Shaping a minibinder against a helical face of GrpE

This site on GrpE, a nucleotide exchange factor from Mycoplasmopsis, poses a problem of mixed chemistry. Its helices display phenylalanines, leucines and valines alongside charged and polar groups, so a binder has to cover greasy surface without depriving those groups of partners. Nothing here has been assayed, and every structure and effect on binding is a model's prediction.

The target sequence, possibly one domain of the protein, is: MTKKAQETIDKEKELLFEKLQKEKETIKQFALQNFLEDFMTLFNNLTMAVNAGSNSTSQEVKNYNLGFNIVLQQFENVFNNHNVELIKPDLESEFNPDVQEVIDFIEDNTNNIIKKVVSYGIKLNGRLITPAKVILTKKFSN

The starting 64-residue minibinder is: SAQDEAGRLIRRVLREFRSGELTRETAREAIEEAEEISSRTDDPLVKLAALALIPFNELFLFSQ

The predicted pose of the binder on its target:
């Protein structure tokens, strides 16, 4: 029996298995990140459509607006299960470049204060996936 | 996988919406596809995708 050869084979199989498990986890995290980016784009567009429909004369649109809170609760359950954090900046707070991206400025008496939240962001396991997008105040220096 | 299918459906719907190519027919198709994909799994991310896909396309249909 080639006991040393078998021990070498067994050791290399263990190393390969560990490498494959590590690569499998990396691929899963990358796929989850891509999915969450696409999902957040859709979620933000849905949120905008629901908000635009708040003044609708259509009862069907109003009914969807009323039910949207139930959908939000289900999103929170998924967020909790996957260590996902929703980034919802507060209006009139200071810009935080760690989790926010400025897309435009509005002239005002202050600088870098959040005037409008265009879209929400998301973090996965503490890693920023999509920043929240905001419009900031700026004193235009003439 | 069901997650991959849901992700592709999200991307398709978004592309059609941004390009102005979302129609009554493609919106109905997207709802049916989302329901079918979601019915095949208990994956919470797929369930979440359907919960966004279905009302997004239904709001489009209501606006037409």
């Amino acid at each position: 029996m080639t006991k040393k050869a078998q021990e070498t084979i067994d050791k290399e199989k263990e190393l390969l298995f560990e490498k494959l498990q590590k690569e499998k986890e990396t691929i899963k995290q990358f796929a989850l990140q891509n999915f969450l980016e696409d999902f957040m784009t859709l979620f933000n567009n849905l949120t905008m459509a629901v908000n635009a429909g708040s003044n609708s004369t259509s009862q069907e649109v109003k009914n969807y607006n009323l039910g949207f809170n139930i959908v939000l609760q289900q999103f929170e359950n998924v967020f909790n299960n996957h260590n996902v954090e929703l980034i919802k900046p507060d209006l009139e707070s200071e810009f935080n470049p760690d989790v926010q991206e400025v897309i435009d400025f509005i002239e005002d008496n202050t600088n870098n204060i959040i005037k409008k939240v265009v879209s929400y962001g998301i973090k996965l396991n503490g890693r920023l996936i999509t920043p929240a997008k905001v419009i900031l105040t700026k004193k235009f220096s003439n | 996988s069901a997650q991959d299918e849901a992700g592709r459906l999200i991307r398709r719907v978004l592309r059609e919406f941004r390009s102005g190519e979302l129609t009554r027919e493609t919106a109905r198709e997207a709802i049916e596809e989302a329901e079918e994909i979601s019915s095949r799994t208990d994956d919470p991310l797929v369930k979440l995708a359907a919960l966004a896909l279905i009302p997004f396309n239904e709001l489009f249909l209501f606006s037409q």

Each candidate mutates the baseline, meaning the best binder so far.

Were the binder to take on P55A, the predicted result would be improved binding. In binder helix 3, proline touches target L46 and Y64, whereas alanine touches L46 and F68. Binder A49 and L51 also reach target F39 and V71 respectively, though binder L45 leaves target F35. Removing a proline may let the helix settle more comfortably. A55 is kept.

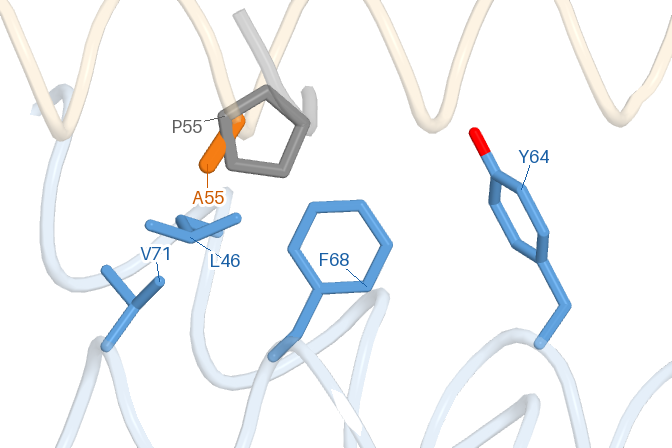
P55A beside target L46, Y64, F68 and V71, with the old side chain gray, the new one orange and target residues blue. Only one of the repeated predictions is pictured each time, with dashes for its possible hydrogen bonds; the text goes by what most predictions agree on, which may be fewer bonds.

F56S with E58L makes modelled binding much weaker. In the baseline, binder F56 covers target L42, N45 and L46, and E58 has a backbone hydrogen bond with target Y64. The mutant cannot be placed reliably. Losing the aromatic ring is a plausible cause, but the two effects cannot be separated.

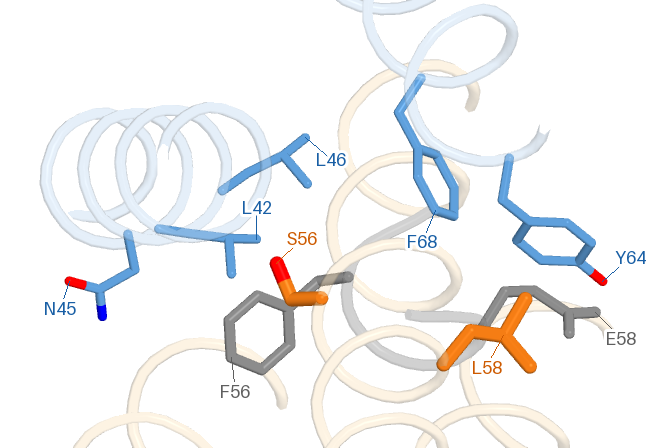
F56S and E58L with target L42, N45, L46, Y64 and F68.

P44E, compared with the baseline, is predicted to enhance affinity. Proline in helix 3 merely rests against target H82. Glutamate keeps that contact and adds a hydrogen bond, while binder L45 also meets H82. The histidine seems to welcome a polar partner, and E44 carries forward.

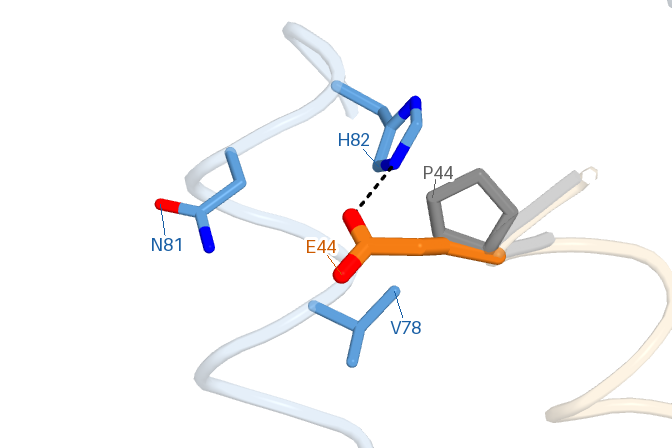
P44E near target V78, N81 and H82.

If we introduce A6V and L45T, we can expect much looser binding. In helix 1, valine presses on target F35, which alanine only grazes. Binder position 45 meanwhile trades target H82 for F35. Threonine is shorter, more polar and less suited to a helix than leucine, though either mutation could be responsible.

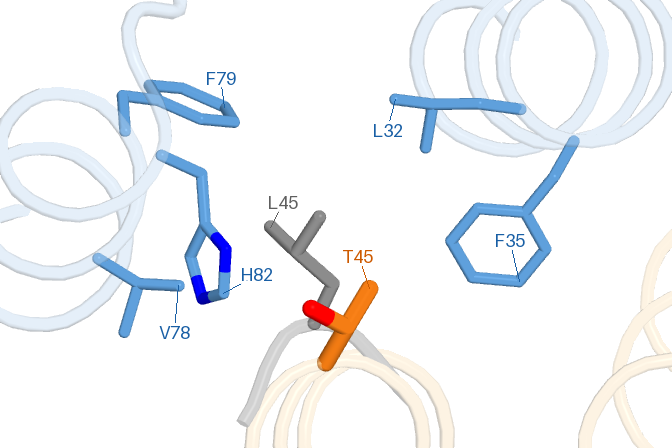
L45T among target L32, F35, V78, F79 and H82.

Were the binder to take on R11Y, the computed result would be weaker binding. Arginine in helix 1 forms a salt bridge with target D38, while tyrosine finds no lasting contact. A neutral ring apparently cannot replace that charge pairing.

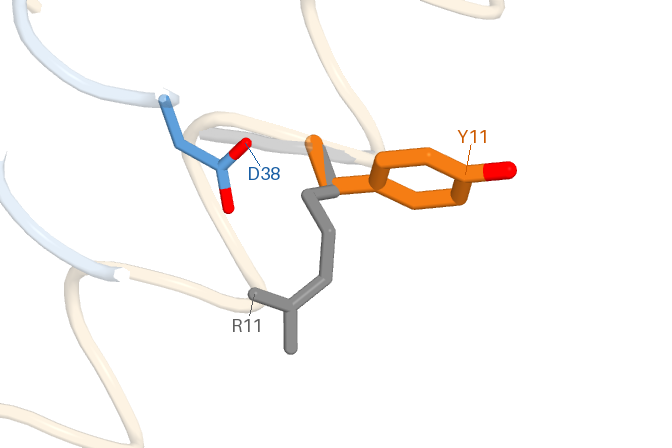
R11Y opposite target D38.

L48Q with F56Q makes predicted binding far weaker. Binder L48 normally nestles among target F39, F75, V78 and F79, with binder F56 over L42, N45 and L46. No dependable bound arrangement emerges for the mutant. Polar amides are probably costly to bury in these largely greasy patches, although neither is tested alone.

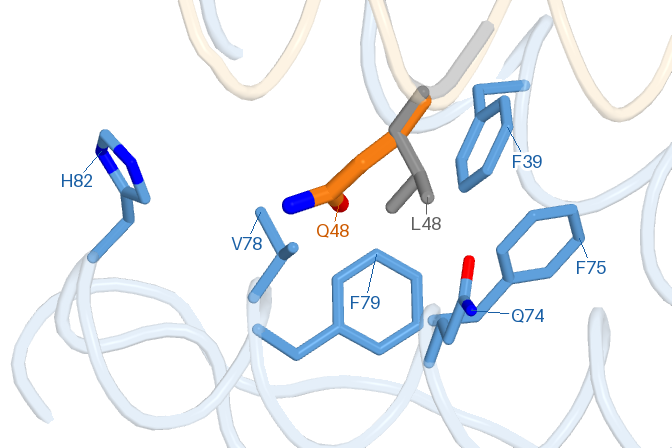
L48Q laid onto the earlier design's pose, with target F39, F75, V78 and F79.

L14K, compared with the baseline, is predicted to reduce affinity sharply. Leucine in helix 1 touches target T41 and L42, but lysine keeps only T41, and binder Q3 loses its hydrogen bond to the backbone of target A31. A charged tip likely makes poor cover for L42.

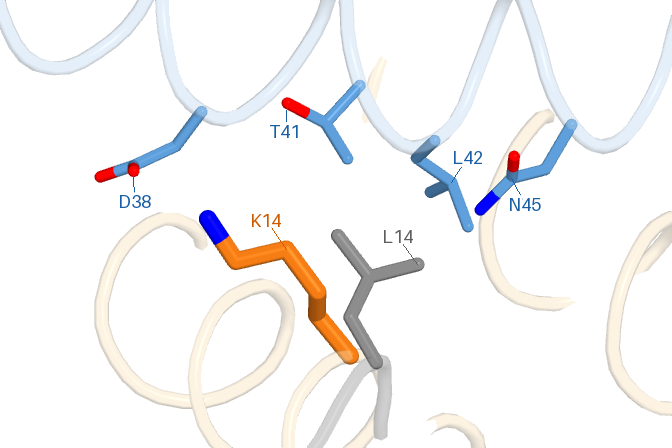
L14K beside target D38, T41, L42 and N45.

If we introduce A55R, modelled binding holds about steady. Arginine keeps target L46 and exchanges F68 for packing and backbone hydrogen bonding with Y64, while binder L59 also loses target F68. The gains and losses may cancel, and alanine stays.

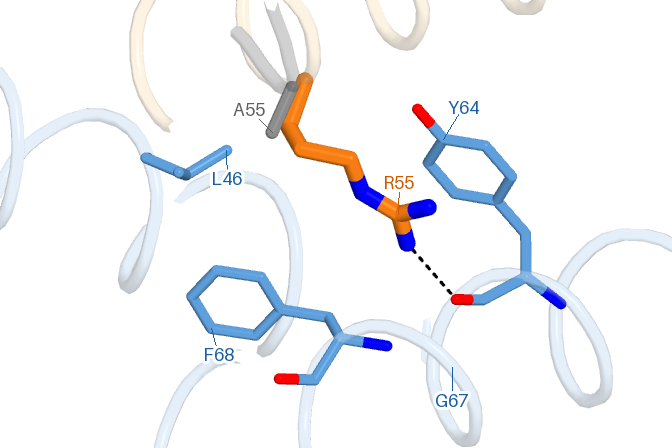
A55R with target L46, Y64, G67 and F68.

Were the binder to take on A49I, the expected result would be a large loss of binding. This helix 3 alanine lies against target F35 and F39, and with isoleucine the binder has no trustworthy placement. The rings probably leave too little room for a branched side chain, however hydrophobic.

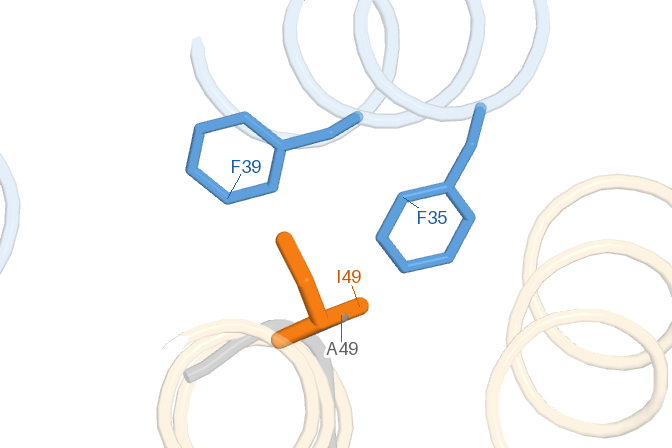
A49I next to target F35 and F39.

R11K with E44T makes computed binding weaker. Lysine preserves the salt bridge to target D38. Threonine touches target V78 and H82 but lacks glutamate's hydrogen bond to the histidine. That points toward position 44, without clearing the lysine.

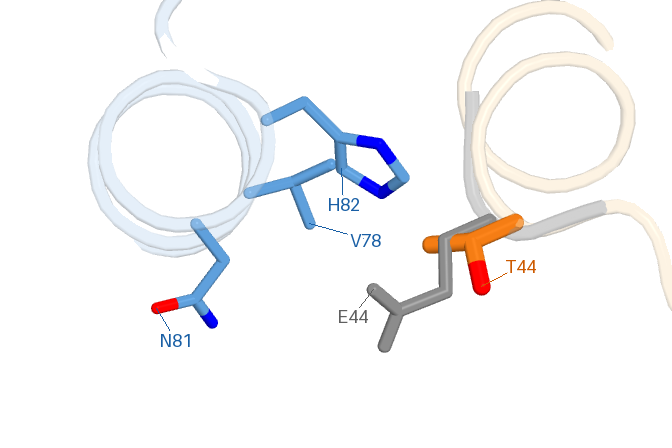
E44T near target V78, N81 and H82.

L14M with E16Q, compared with the baseline, is predicted to enhance affinity. Methionine retains target T41 and L42 and extends to N45, which binder F17 now touches too. Binder E44 gains target V78, and binder L45 gains F79. Position 16, also in helix 1, has no persistent contact either way, so methionine's flexible, nonpolar reach is the likelier explanation, though unproven. Both mutations are kept.

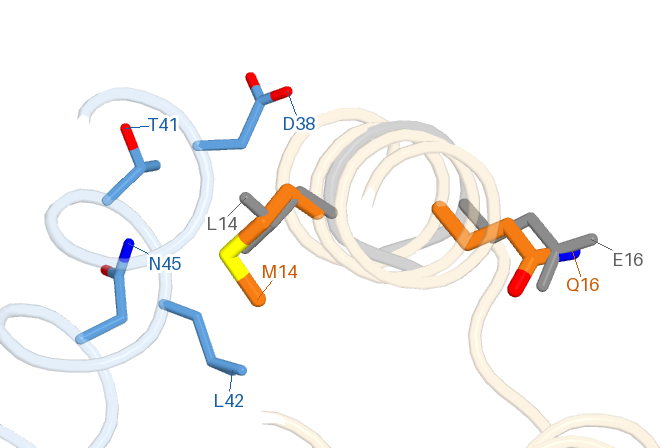
L14M and E16Q with target D38, T41, L42 and N45.

If we introduce A55S, we can expect roughly unchanged binding. Serine meets target L46 and F68 just as alanine does. Its small hydroxyl appears tolerated without adding anything, so the baseline stands.

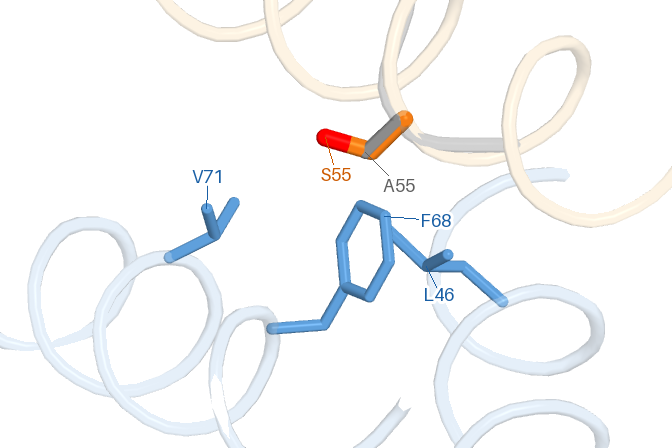
A55S beside target L46, F68 and V71.

Were the binder to take on L45H and A55P, the predicted result would be much poorer binding. Histidine faces target L32 and F35 instead of leucine's partners, F79 and H82. Proline keeps target L46 and F68 and adds V71, yet binder F17, E44 and A49 lose target N45, V78 and F39 respectively. The restored proline may distort helix 3, and the more polar histidine may share the blame.

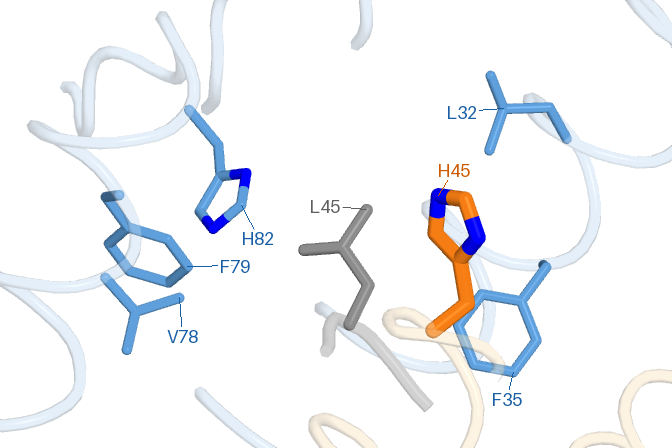
L45H among target L32, F35, V78, F79 and H82.

E44N makes modelled binding weaker. Asparagine still touches target H82, but the hydrogen bond and the V78 contact disappear, and binder L45 slips off target F79. This single change suggests that glutamate's length or charge matters, beyond simple polarity.

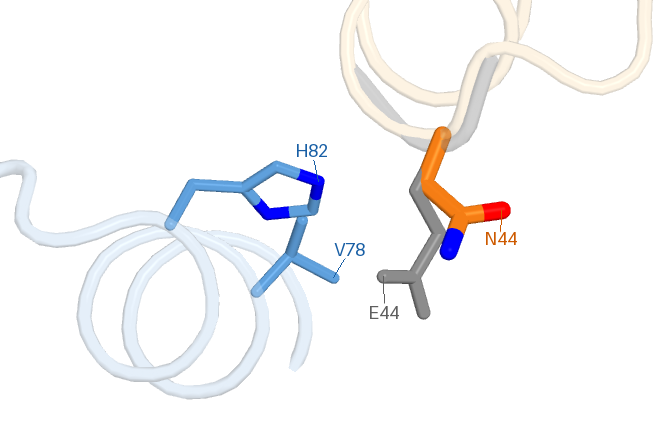
E44N near target V78 and H82.

A49V with F62D, compared with the baseline, is predicted to reduce affinity. Valine still meets target F35 and F39, but aspartate, late in helix 3, gives up phenylalanine's contacts with target E60, V61 and Y64. Binder A6 and L45 gain packing, while F17 and L48 lose some and E44 loses its hydrogen bond. Crowding at 49 and repulsion from target E60 could both contribute.

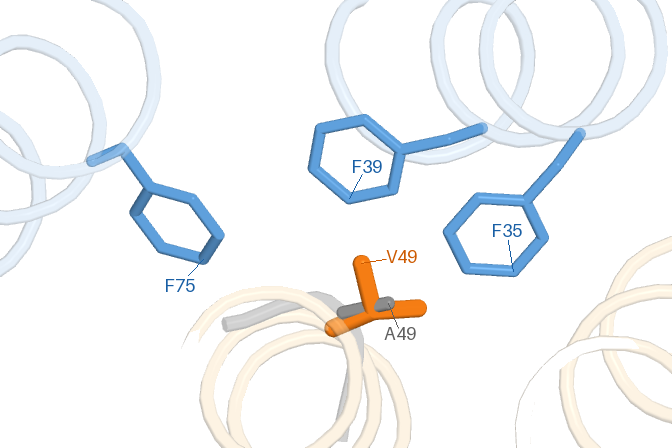
A49V with target F35, F39 and F75.

If we introduce L48A and A55I, we can expect tighter binding. Alanine keeps target F39 and F75 while releasing V78 and F79, and isoleucine adds target V71 to L46 and F68. Shifting bulk along helix 3 may seat it better while keeping both positions nonpolar. The gain belongs to the pair, and both are retained.

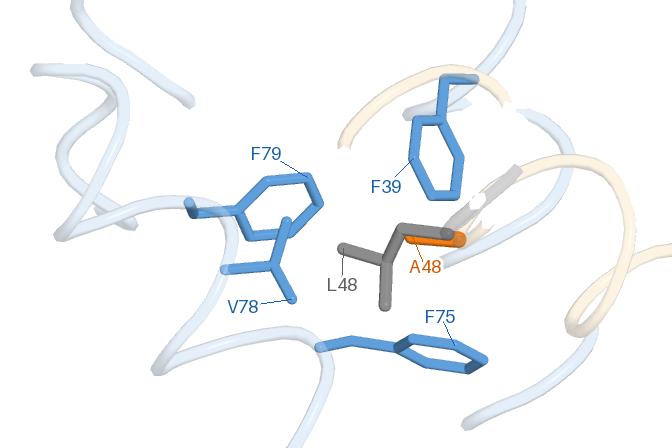
L48A among target F39, F75, V78 and F79.

That candidate is the best overall, with predicted binding far better than the start. It carries L14M, E16Q, P44E, L48A and P55I, giving: SAQDEAGRLIRRVMRQFRSGELTRETAREAIEEAEEISSRTDDELVKAAALALIIFNELFLFSQ

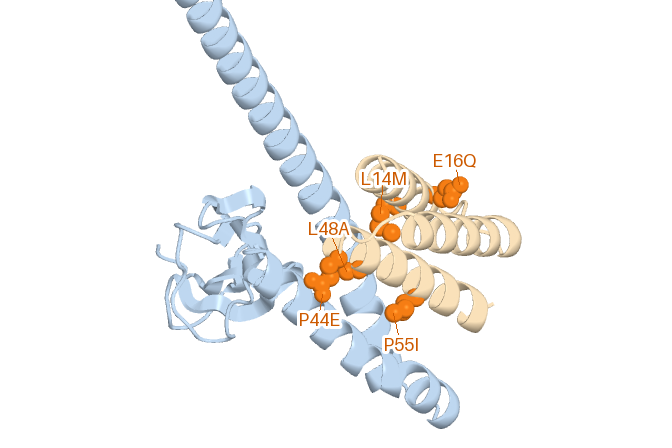
The final complex, with the target pale blue, the binder pale orange and side chains that differ from the start as orange spheres.

The predictions favor a nonpolar stripe along binder helix 3, with size matched to location. Small A48, A49 and A52 lie against the target's F35, F39 and F75 rings. Larger residues flank them, with binder L45 by target F79, I55 by F68 and V71, F56 over L42 and L46, and F62 by V61 and Y64. Support for several of these comes only from paired mutations or modelled contacts, and position 55 also tolerates alanine, serine and arginine.

From helix 1, the predictions favor a flexible hydrophobic residue at 14 to cover target L42 and a positive one at 11, with arginine the best supported, to pair with target D38. Across the stripe, they favor glutamate at binder position 44 for target H82. They argue against isoleucine's bulk at 49, lysine at 14 and proline at 44 or 55, and, more tentatively, against polar replacements at 45, 48, 56 and 62.